Engineer: The target is a bacterial methyltransferase type 11 domain-containing protein.

Target sequence: MSLYEDKLFPVLLNWATRPVYRDRQRLLAQATGRVLELGVGTGANFPFYSPAATEIHGIEPAGGLLALAHDSAQQCVAPERFHIQEGDAQQLPYPDQHFDTVIACLVFCTIPDPNQAAQEAFRVLKPGGSLLSLEHVLSERPWIQRLQKTLNPAWKPLACGCQLTRDTARIFQRAGFQADTARQHRHPKLPAFAGELYEGRLLRP

Starting nanobody, numbered sequentially rather than by an antibody scheme: QLQLVESGGGLVQAGGSMRLSCAASRNLDIESMGWHRQAPGKQRELVAKIIEDFEPYADSVKGRFTISRDNTKNTVYLQMNSLKVEDTAVYYCAAKPYSDFPRYWGQGTQVTVSS

A model of the two together, with the target as the first chain:
Amino acid sequence: MSLYEDKLFPVLLNWATRPVYRDRQRLLAQATGRVLELGVGTGANFPFYSPAATEIHGIEPAGGLLALAHDSAQQCVAPERFHIQEGDAQQLPYPDQHFDTVIACLVFCTIPDPNQAAQEAFRVLKPGGSLLSLEHVLSERPWIQRLQKTLNPAWKPLACGCQLTRDTARIFQRAGFQADTARQHRHPKLPAFAGELYEGRLLRP
Amino acid sequence: QLQLVESGGGLVQAGGSMRLSCAASRNLDIESMGWHRQAPGKQRELVAKIIEDFEPYADSVKGRFTISRDNTKNTVYLQMNSLKVEDTAVYYCAAKPYSDFPRYWGQGTQVTVSS
Repeated sequence: MSLYEDKLFPVLLNWATRPVYRDRQRLLAQATGRVLELGVGTGANFPFYSPAATEIHGIEPAGGLLALAHDSAQQCVAPERFHIQEGDAQQLPYPDQHFDTVIACLVFCTIPDPNQAAQEAFRVLKPGGSLLSLEHVLSERPWIQRLQKTLNPAWKPLACGCQLTRDTARIFQRAGFQADTARQHRHPKLPAFAGELYEGRLLRP
Repeated sequence: QLQLVESGGGLVQAGGSMRLSCAASRNLDIESMGWHRQAPGKQRELVAKIIEDFEPYADSVKGRFTISRDNTKNTVYLQMNSLKVEDTAVYYCAAKPYSDFPRYWGQGTQVTVSS
């Protein structure tokens, strides 16, 4: 991995995602019970979990980020509830129907096979359990969709594999999730091409 | 490169109050500021943190301690009320700017609560 991907991009990403801070806070506050967070990165979400999240398991494919994620967990209330490991959301090292909550926060745009990852998230979630989503998605508005498709070839390498053109709501639906509060909307503080978000709760029936 | 200067520690009787402050040396855009403590023989633990307007507290201090931040001065405060002997520790200020991943730590200030 390049110096850009390991050192500079995580700082730029942390800064660039500030406008969704309140959305992340509200989303993660809903997590309860045994939680799985897909793609924990540097552990930026960890402070926002409430005491209702009794176990927080985290998967991150980039081994270079794990030290930062562990450090973030150690700086949280009740750090013993965090269990962070290297792993791949496309093949989760957990049994079926294990988690009460799964978190997909700004991660599905970077997963090579998001359909497989969604199927794995469904598999490990208990029936009646929740998938909490905050994801960049392809816009339903034609002119924004064209902008996203035009920019994606340059955006993808700069954003370390993040794709602007994914229809993540449909990916979740095909894996068997049912939208509860999850809705697609445009975030007012983000550029049009990056501001289409699929945010809220989905259920495993 | 970010320096944190704590003040306000000392000796206080159980049931008393104390206010700690911590000022950052530079006017950087700070993601989070907070307080950790380390009692003798124990590991450093989070007391309270402030991230924008979100303020997680350790269960042992909820309702007794209040964290606040003056963004114009990059200063964080910890108001400690109803102090218990168990609150005796070295209190460390911590700050994390948006532009850097390493947290910055203050030198620590001793808080001693006598019975």

Analyst: All structures and binding changes here are computed predictions, not lab measurements.

Engineer: Quick check on K49L/P56V in the binder: gain, loss, or wash?

Analyst: A predicted gain, so this mutant becomes the parent. In CDR2, Lys49 hydrogen-bonds to the backbone of target Gln75, whereas Leu49 rests against target Pro47, whose nonpolar ring plausibly suits it. Position 56 only grazes target Pro47 and Val77 either way, and binder Leu46 loses its packing on target Gln75 and Val77. Neither substitution can take the credit alone.

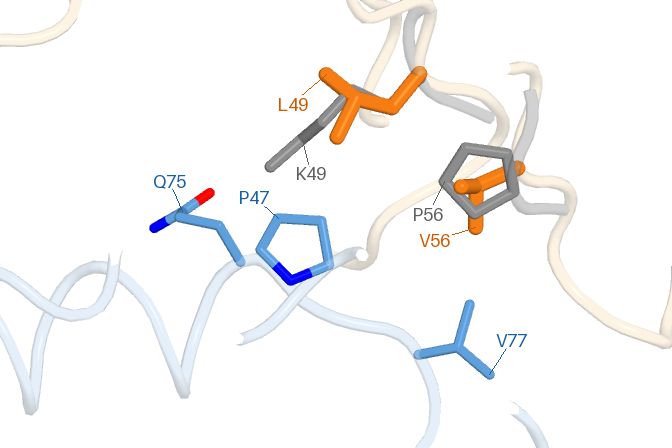
K49L/P56V near target Pro47, Gln75 and Val77, with old side chains gray, new ones orange and target residues blue. Throughout, dashed lines are the polar contacts of just the one model drawn; the text counts only contacts that most of the models share.

Engineer: Rank D53R/F101D against the parent: which is predicted to bind more strongly?

Analyst: The parent, by far. Its Asp53 forms a salt bridge with target Arg22, and its Phe101, in CDR3, lies against target Pro10, Val11, Thr42 and Leu68. The mutant has no reliable pose, but I infer two problems: arginine facing arginine, and a carboxylate on a largely nonpolar patch.

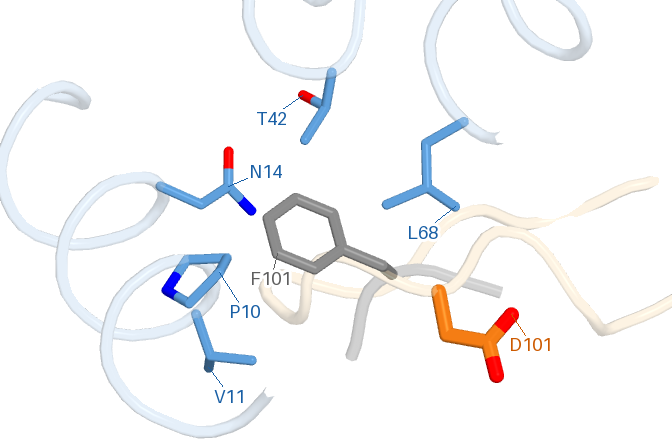
F101D laid onto the parent's pose, with target Pro10, Val11, Thr42 and Leu68.

Engineer: Does E31Y/I51Y/F54N push predicted affinity up or down?

Analyst: Sharply down. In the parent, Glu31 hydrogen-bonds to target Asn14, Ile51 nestles against target Tyr21, Pro47 and Phe48, and Phe54 meets target Gln25 and Phe48. The mutant cannot be placed with confidence. Two bulky tyrosines and a small polar asparagine may fit this partly aromatic surface poorly.

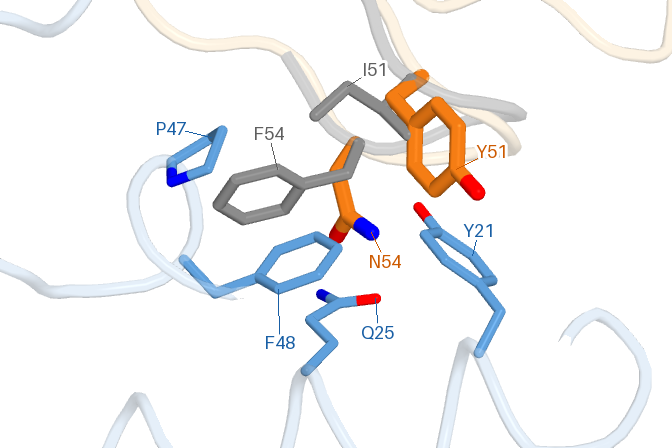
I51Y/F54N superimposed on the parent's pose, beside target Tyr21, Gln25, Pro47 and Phe48.

Engineer: Is I51N/Y98F/S99K a gain, a loss, or a wash?

Analyst: A large predicted loss. With no dependable pose, I can only reason from the parent. Asn51 would bring a polar amide to the target's nonpolar rings, and Phe98 lacks the hydroxyl of Tyr98, which hydrogen-bonds to target Arg18. Lys99 adds length and charge where serine only brushes target Val11.

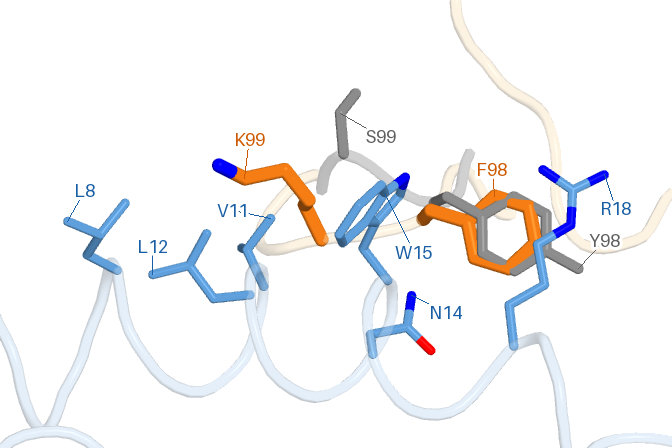
Y98F/S99K laid onto the parent's pose, near target Val11, Asn14, Trp15 and Arg18.

Engineer: Which should bind more strongly, D29K/F101L/R103L or the parent?

Analyst: The parent is predicted to be much stronger. Its Asp29, in CDR1, pairs with target Arg18, which a lysine might repel. The leucines replace Phe101 on the patch around target Val11, and Arg103 against target Gln75. The mutant's placement is uncertain, and the three effects cannot be separated.

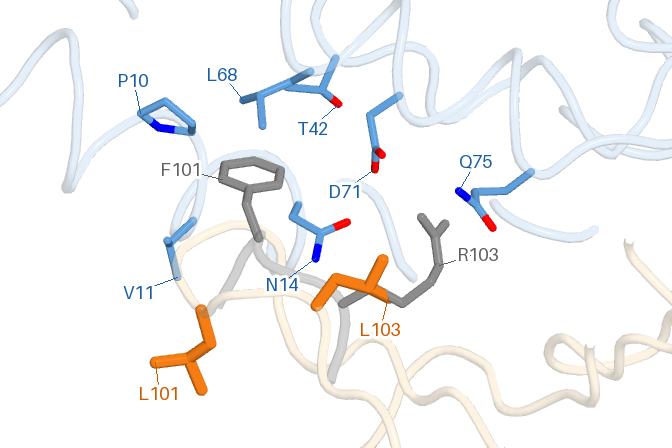
F101L/R103L overlaid on the parent's pose, with target Pro10, Val11, Leu68, Asp71 and Gln75.

Engineer: Which way does Y57F/Y98N move affinity?

Analyst: Down, in the prediction. Binder Tyr98 hydrogen-bonds to target Arg18, lies against it, and bonds through its backbone to target Asn14. Asn98 merely rests on that asparagine, probably too short to do the ring's job. Binder Phe101 also loses target Pro10 and Thr42, while position 57 skims target Val77 as before.

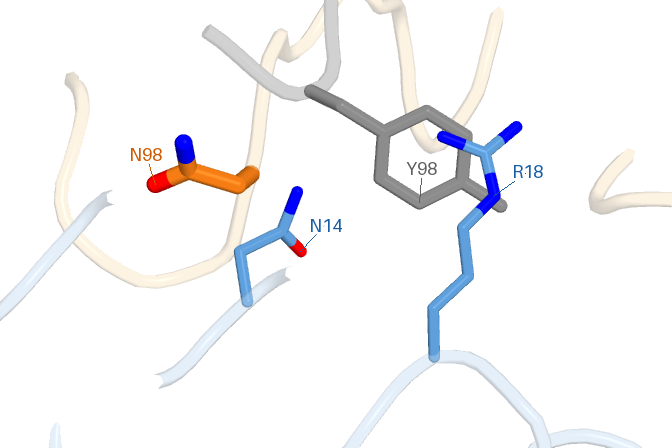
Y98N with target Asn14 and Arg18.

Engineer: Quick check on F54L/Y98D: gain, loss, or wash?

Analyst: A heavy predicted loss. No trustworthy pose emerges. Asp98 might seem a natural partner for target Arg18, but it gives up the broad ring that lies against that residue. Leu54 stays nonpolar while changing the shape offered to target Gln25 and Phe48. Either could contribute.

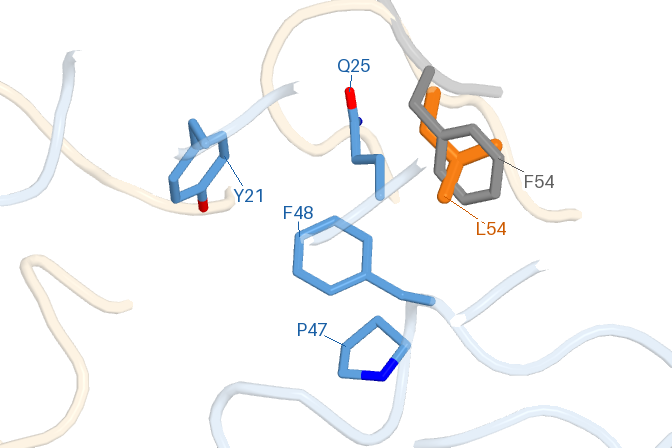
F54L among target Tyr21, Gln25, Pro47 and Phe48.

Engineer: How does I51F/Y98F/S99A rank against the parent?

Analyst: Far below it in predicted binding. The substitutions look mild, yet the mutant finds no convincing placement. Phe51 may not fit where branched isoleucine meets target Tyr21, Pro47 and Phe48, and Phe98 would presumably lose the hydrogen bond to target Arg18. Binder Ser99 has little contact to lose.

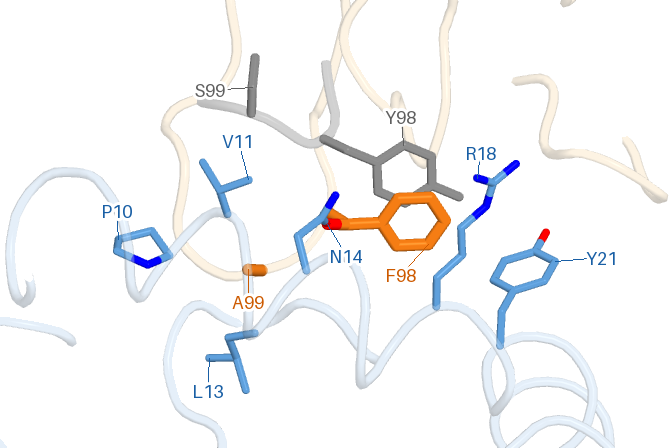
Y98F/S99A near target Val11, Asn14, Arg18 and Tyr21.

Engineer: Does D29I/Y98S/F101N send affinity up or down?

Analyst: Down, as modelled. None of the new residues keeps a stable contact. That removes binder Asp29's salt bridge to target Arg18, Tyr98's hold on target Asn14 and Arg18, and Phe101's nonpolar packing. Binder Asp53 also loses a hydrogen bond to target Tyr21. Small polar residues seem unable to cover the surface under CDR3.

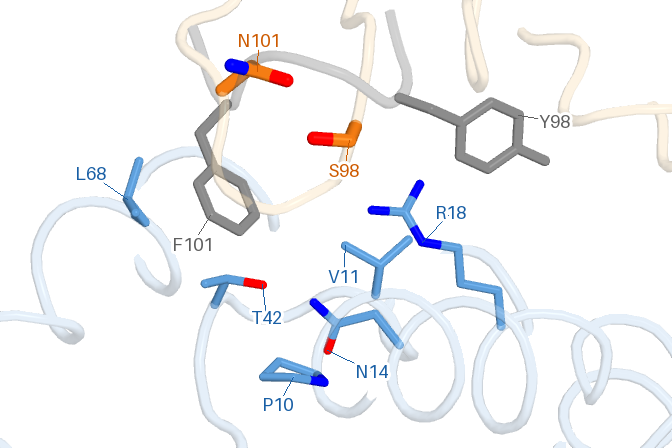
Y98S/F101N with target Pro10, Val11, Asn14, Arg18 and Leu68.

Engineer: And L28F/I51M/F101S: gain, loss, or wash?

Analyst: A large computed loss. Binder Leu28 has no lasting target contact, so the other two are likelier causes, though the mutant's pose is unresolved. Flexible Met51 may fit target Pro47 and Phe48 less snugly than isoleucine, and Ser101 would leave target Pro10 and Val11 largely uncovered.

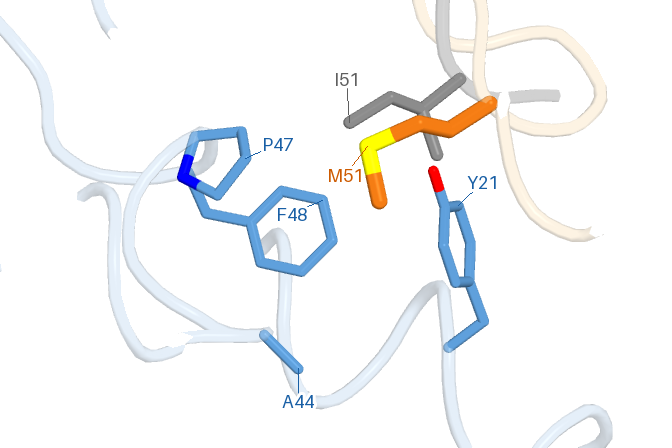
I51M beside target Tyr21, Ala44, Pro47 and Phe48.

Engineer: Rank D29T/S99F/F101L against the parent: which binds more strongly?

Analyst: The mutant is predicted to be stronger and becomes the parent. Thr29 trades the salt bridge with target Arg18 for packing on target Trp15, which Phe99 also reaches. Leu101 keeps target Pro10, Val11 and Leu68. Binder Tyr98 loses both hydrogen bonds but now leans on target Asn14. Added nonpolar contact appears to outweigh the lost polar bonds. F101L also occurs in the unsuccessful D29K/F101L/R103L, so its companions matter.

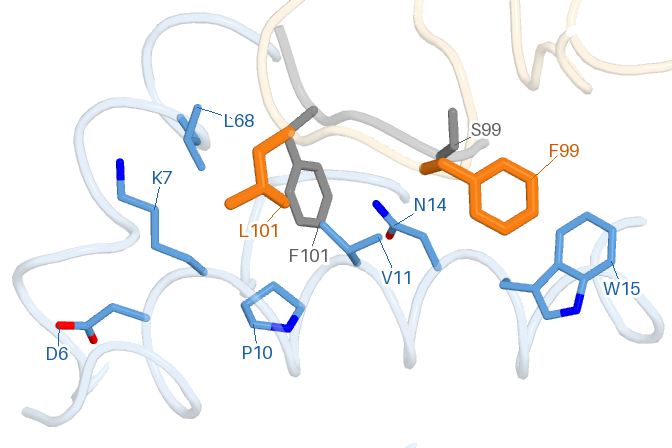
S99F/F101L with target Pro10, Val11, Trp15 and Leu68.

Engineer: Does L49K/L101F push affinity up or down?

Analyst: Steeply down, by prediction. Both substitutions restore starting residues. Lys49 regains the backbone of target Gln75 but leaves target Pro47. Phe101 now holds only target Leu68, without the Pro10 and Val11 contacts that leucine makes. I infer that this parent benefits from at least one of the two leucines.

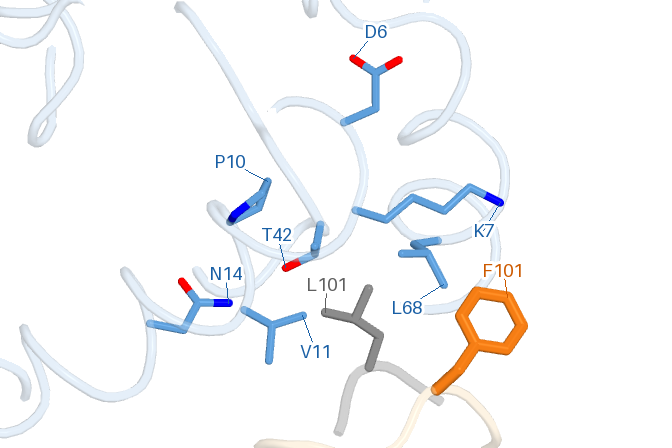
L101F near target Pro10, Val11, Thr42 and Leu68.

Engineer: Gain, loss, or wash for I51L/L101F?

Analyst: A large predicted loss. Leu51 gains packing and a backbone hydrogen bond with target Tyr21 and keeps target Phe48, but drops target Pro47. Phe101 hardly reaches target Leu68, and binder Thr29 leaves target Trp15. Both mutants with L101F cover the nonpolar patch poorly, suggesting leucine fits better here, although both also lose a contact with target Pro47.

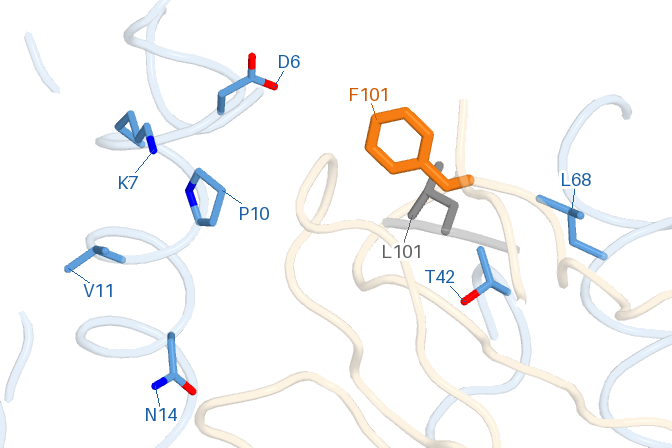
L101F in the I51L/L101F mutant, with target Pro10, Val11, Asn14 and Leu68.

Engineer: Between F54I/P102R and the parent, which binds more strongly?

Analyst: The mutant, according to the prediction, and it becomes the parent. Ile54 keeps phenylalanine's contacts with target Gln25 and Phe48 and adds target Tyr21 and Arg22. Binder Glu31 gains hydrogen bonds to target Asn14 and Tyr21, while binder Asp53 loses its bond to that tyrosine and Phe99 comes off target Trp15. Arg102, replacing a proline with no steady contact, sits near target Lys7, where like charges should repel. Better packing may outweigh that, but neither substitution is isolated.

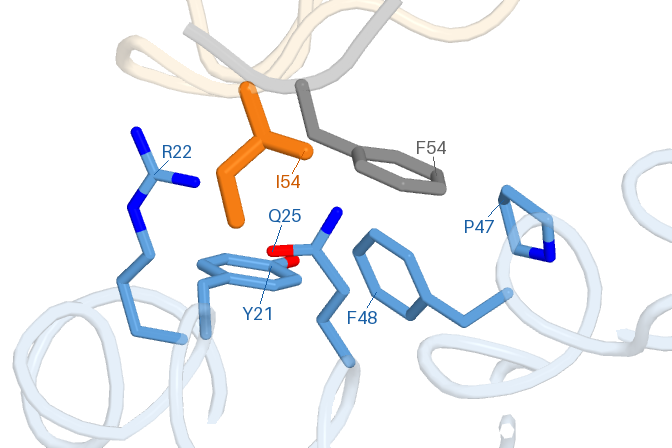
F54I among target Tyr21, Arg22, Gln25 and Phe48.

Engineer: Is affinity expected to rise or fall with E31D/K96I?

Analyst: To fall a long way. Asp31 keeps the charge but is one carbon shorter, so it may not span target Asn14 and Tyr21 as glutamate does. Binder Lys96 only grazes target Thr42, though isoleucine there could alter CDR3's shape. The mutant's pose is too uncertain to decide between them.

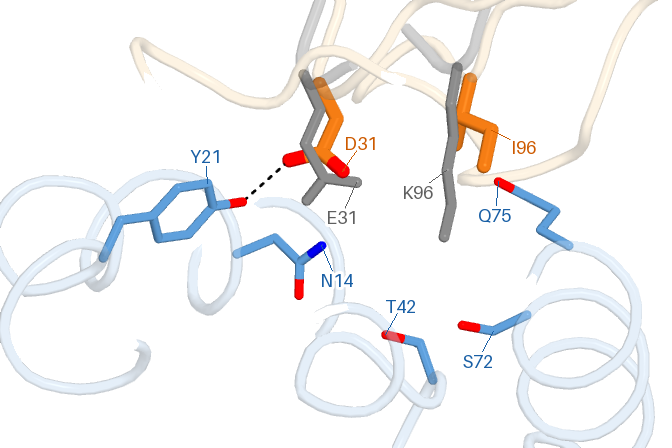
E31D/K96I with target Asn14, Tyr21, Thr42 and Ser72.

Engineer: Quick check on V56A/F99Y/R103S: gain, loss, or wash?

Analyst: A predicted loss. Binder Arg103 forms a salt bridge with target Asp71 and lies along target Gln75; Ser103 offers only a hydrogen bond to that aspartate. Ala56 loses a faint touch on target Pro47, and position 99 stays marginal. Losing arginine's charge and reach is a plausible cause, despite a new hydrogen bond from binder Lys96 to target Ser72.

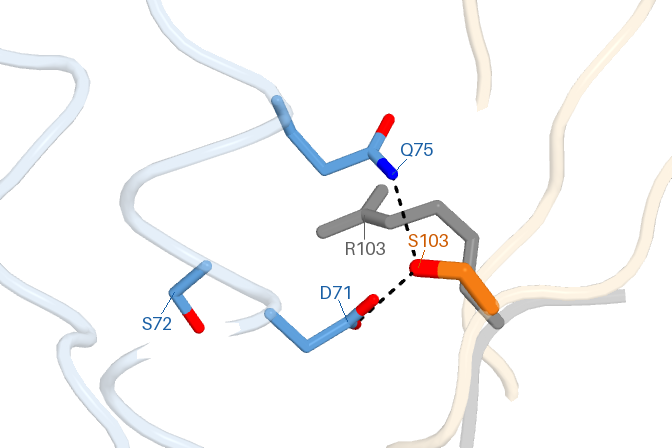
R103S beside target Asp71, Ser72 and Gln75.

Engineer: Where does I51L/Y98F/F99G rank against the parent?

Analyst: The parent's predicted binding is far stronger. Leu51 again misses target Pro47. Phe98 keeps target Asn14, Trp15 and Arg18 and adds target Tyr21, while Gly99 makes only glancing contact and binder Leu101 loses target Asn14. These modest shifts don't explain so large a drop; glycine may loosen the loop.

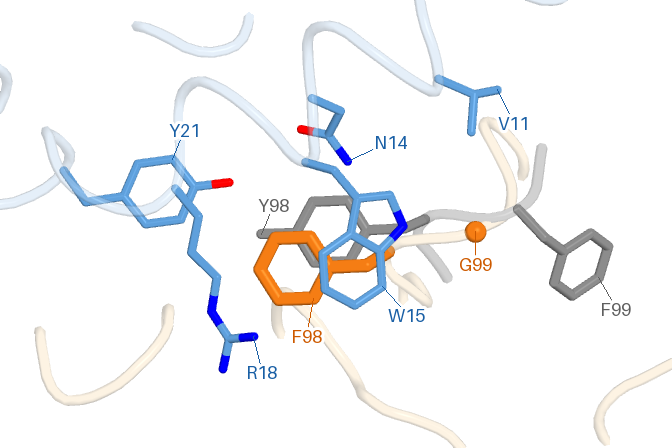
Y98F/F99G with target Val11, Asn14, Trp15, Arg18 and Tyr21.

Engineer: Does I51Y/Y57R/R103F move affinity up or down?

Analyst: Down, as computed. Tyr51 retains isoleucine's partners, but binder Leu49 loses target Pro47. Phe103 stays against target Gln75 without arginine's salt bridge to target Asp71, and position 57 still only skims target Val77. The lost contacts may account for the decline, even though binder Arg102 no longer sits close to target Lys7.

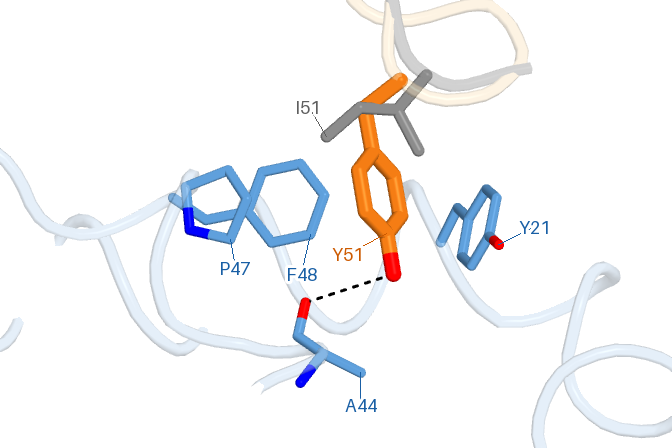
I51Y near target Tyr21, Ala44, Pro47 and Phe48.

Engineer: Which design is best overall?

Analyst: The one carrying D29T/K49L/F54I/P56V/S99F/F101L/P102R. It is predicted to bind far better than the start, with a confidently modelled interface.

Its sequence: QLQLVESGGGLVQAGGSMRLSCAASRNLTIESMGWHRQAPGKQRELVALIIEDIEVYADSVKGRFTISRDNTKNTVYLQMNSLKVEDTAVYYCAAKPYFDLRRYWGQGTQVTVSS

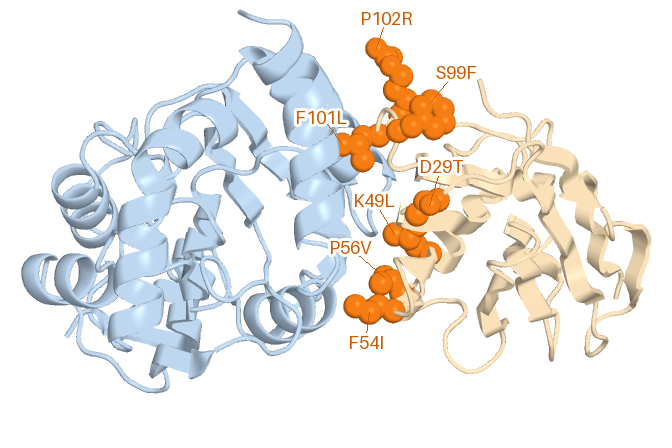
The whole final complex, with the target pale blue, the binder pale orange and side chains that differ from the start as orange spheres.

Engineer: What does this target want from a binder?

Analyst: The predictions favor branched nonpolar side chains on two patches: binder Leu49, Ile51 and Ile54 around target Tyr21, Pro47 and Phe48, and binder Leu101 on target Pro10 and Val11. They also favor Tyr98's ring across target Asn14, Trp15 and Arg18.

The preferred polar partners are binder Glu31 for target Asn14 and Tyr21, acidic Asp53 for target Arg22, and long, basic Arg103 for target Asp71. The binder's framework adds His36 and Trp105 at target Gln75 and Leu46 at target Cys76, though no mutant varies these.

The predictions argue against small polar residues at binder positions 98 and 101, reversing the charge at 53, shortening 31, or removing the arginine at 103. Every mutant that replaces Ile51 or Tyr98 fares worse, even with a similar residue, whereas Asp29's salt bridge appears dispensable. Since the substitutions all come in groups, each single-position preference remains an inference.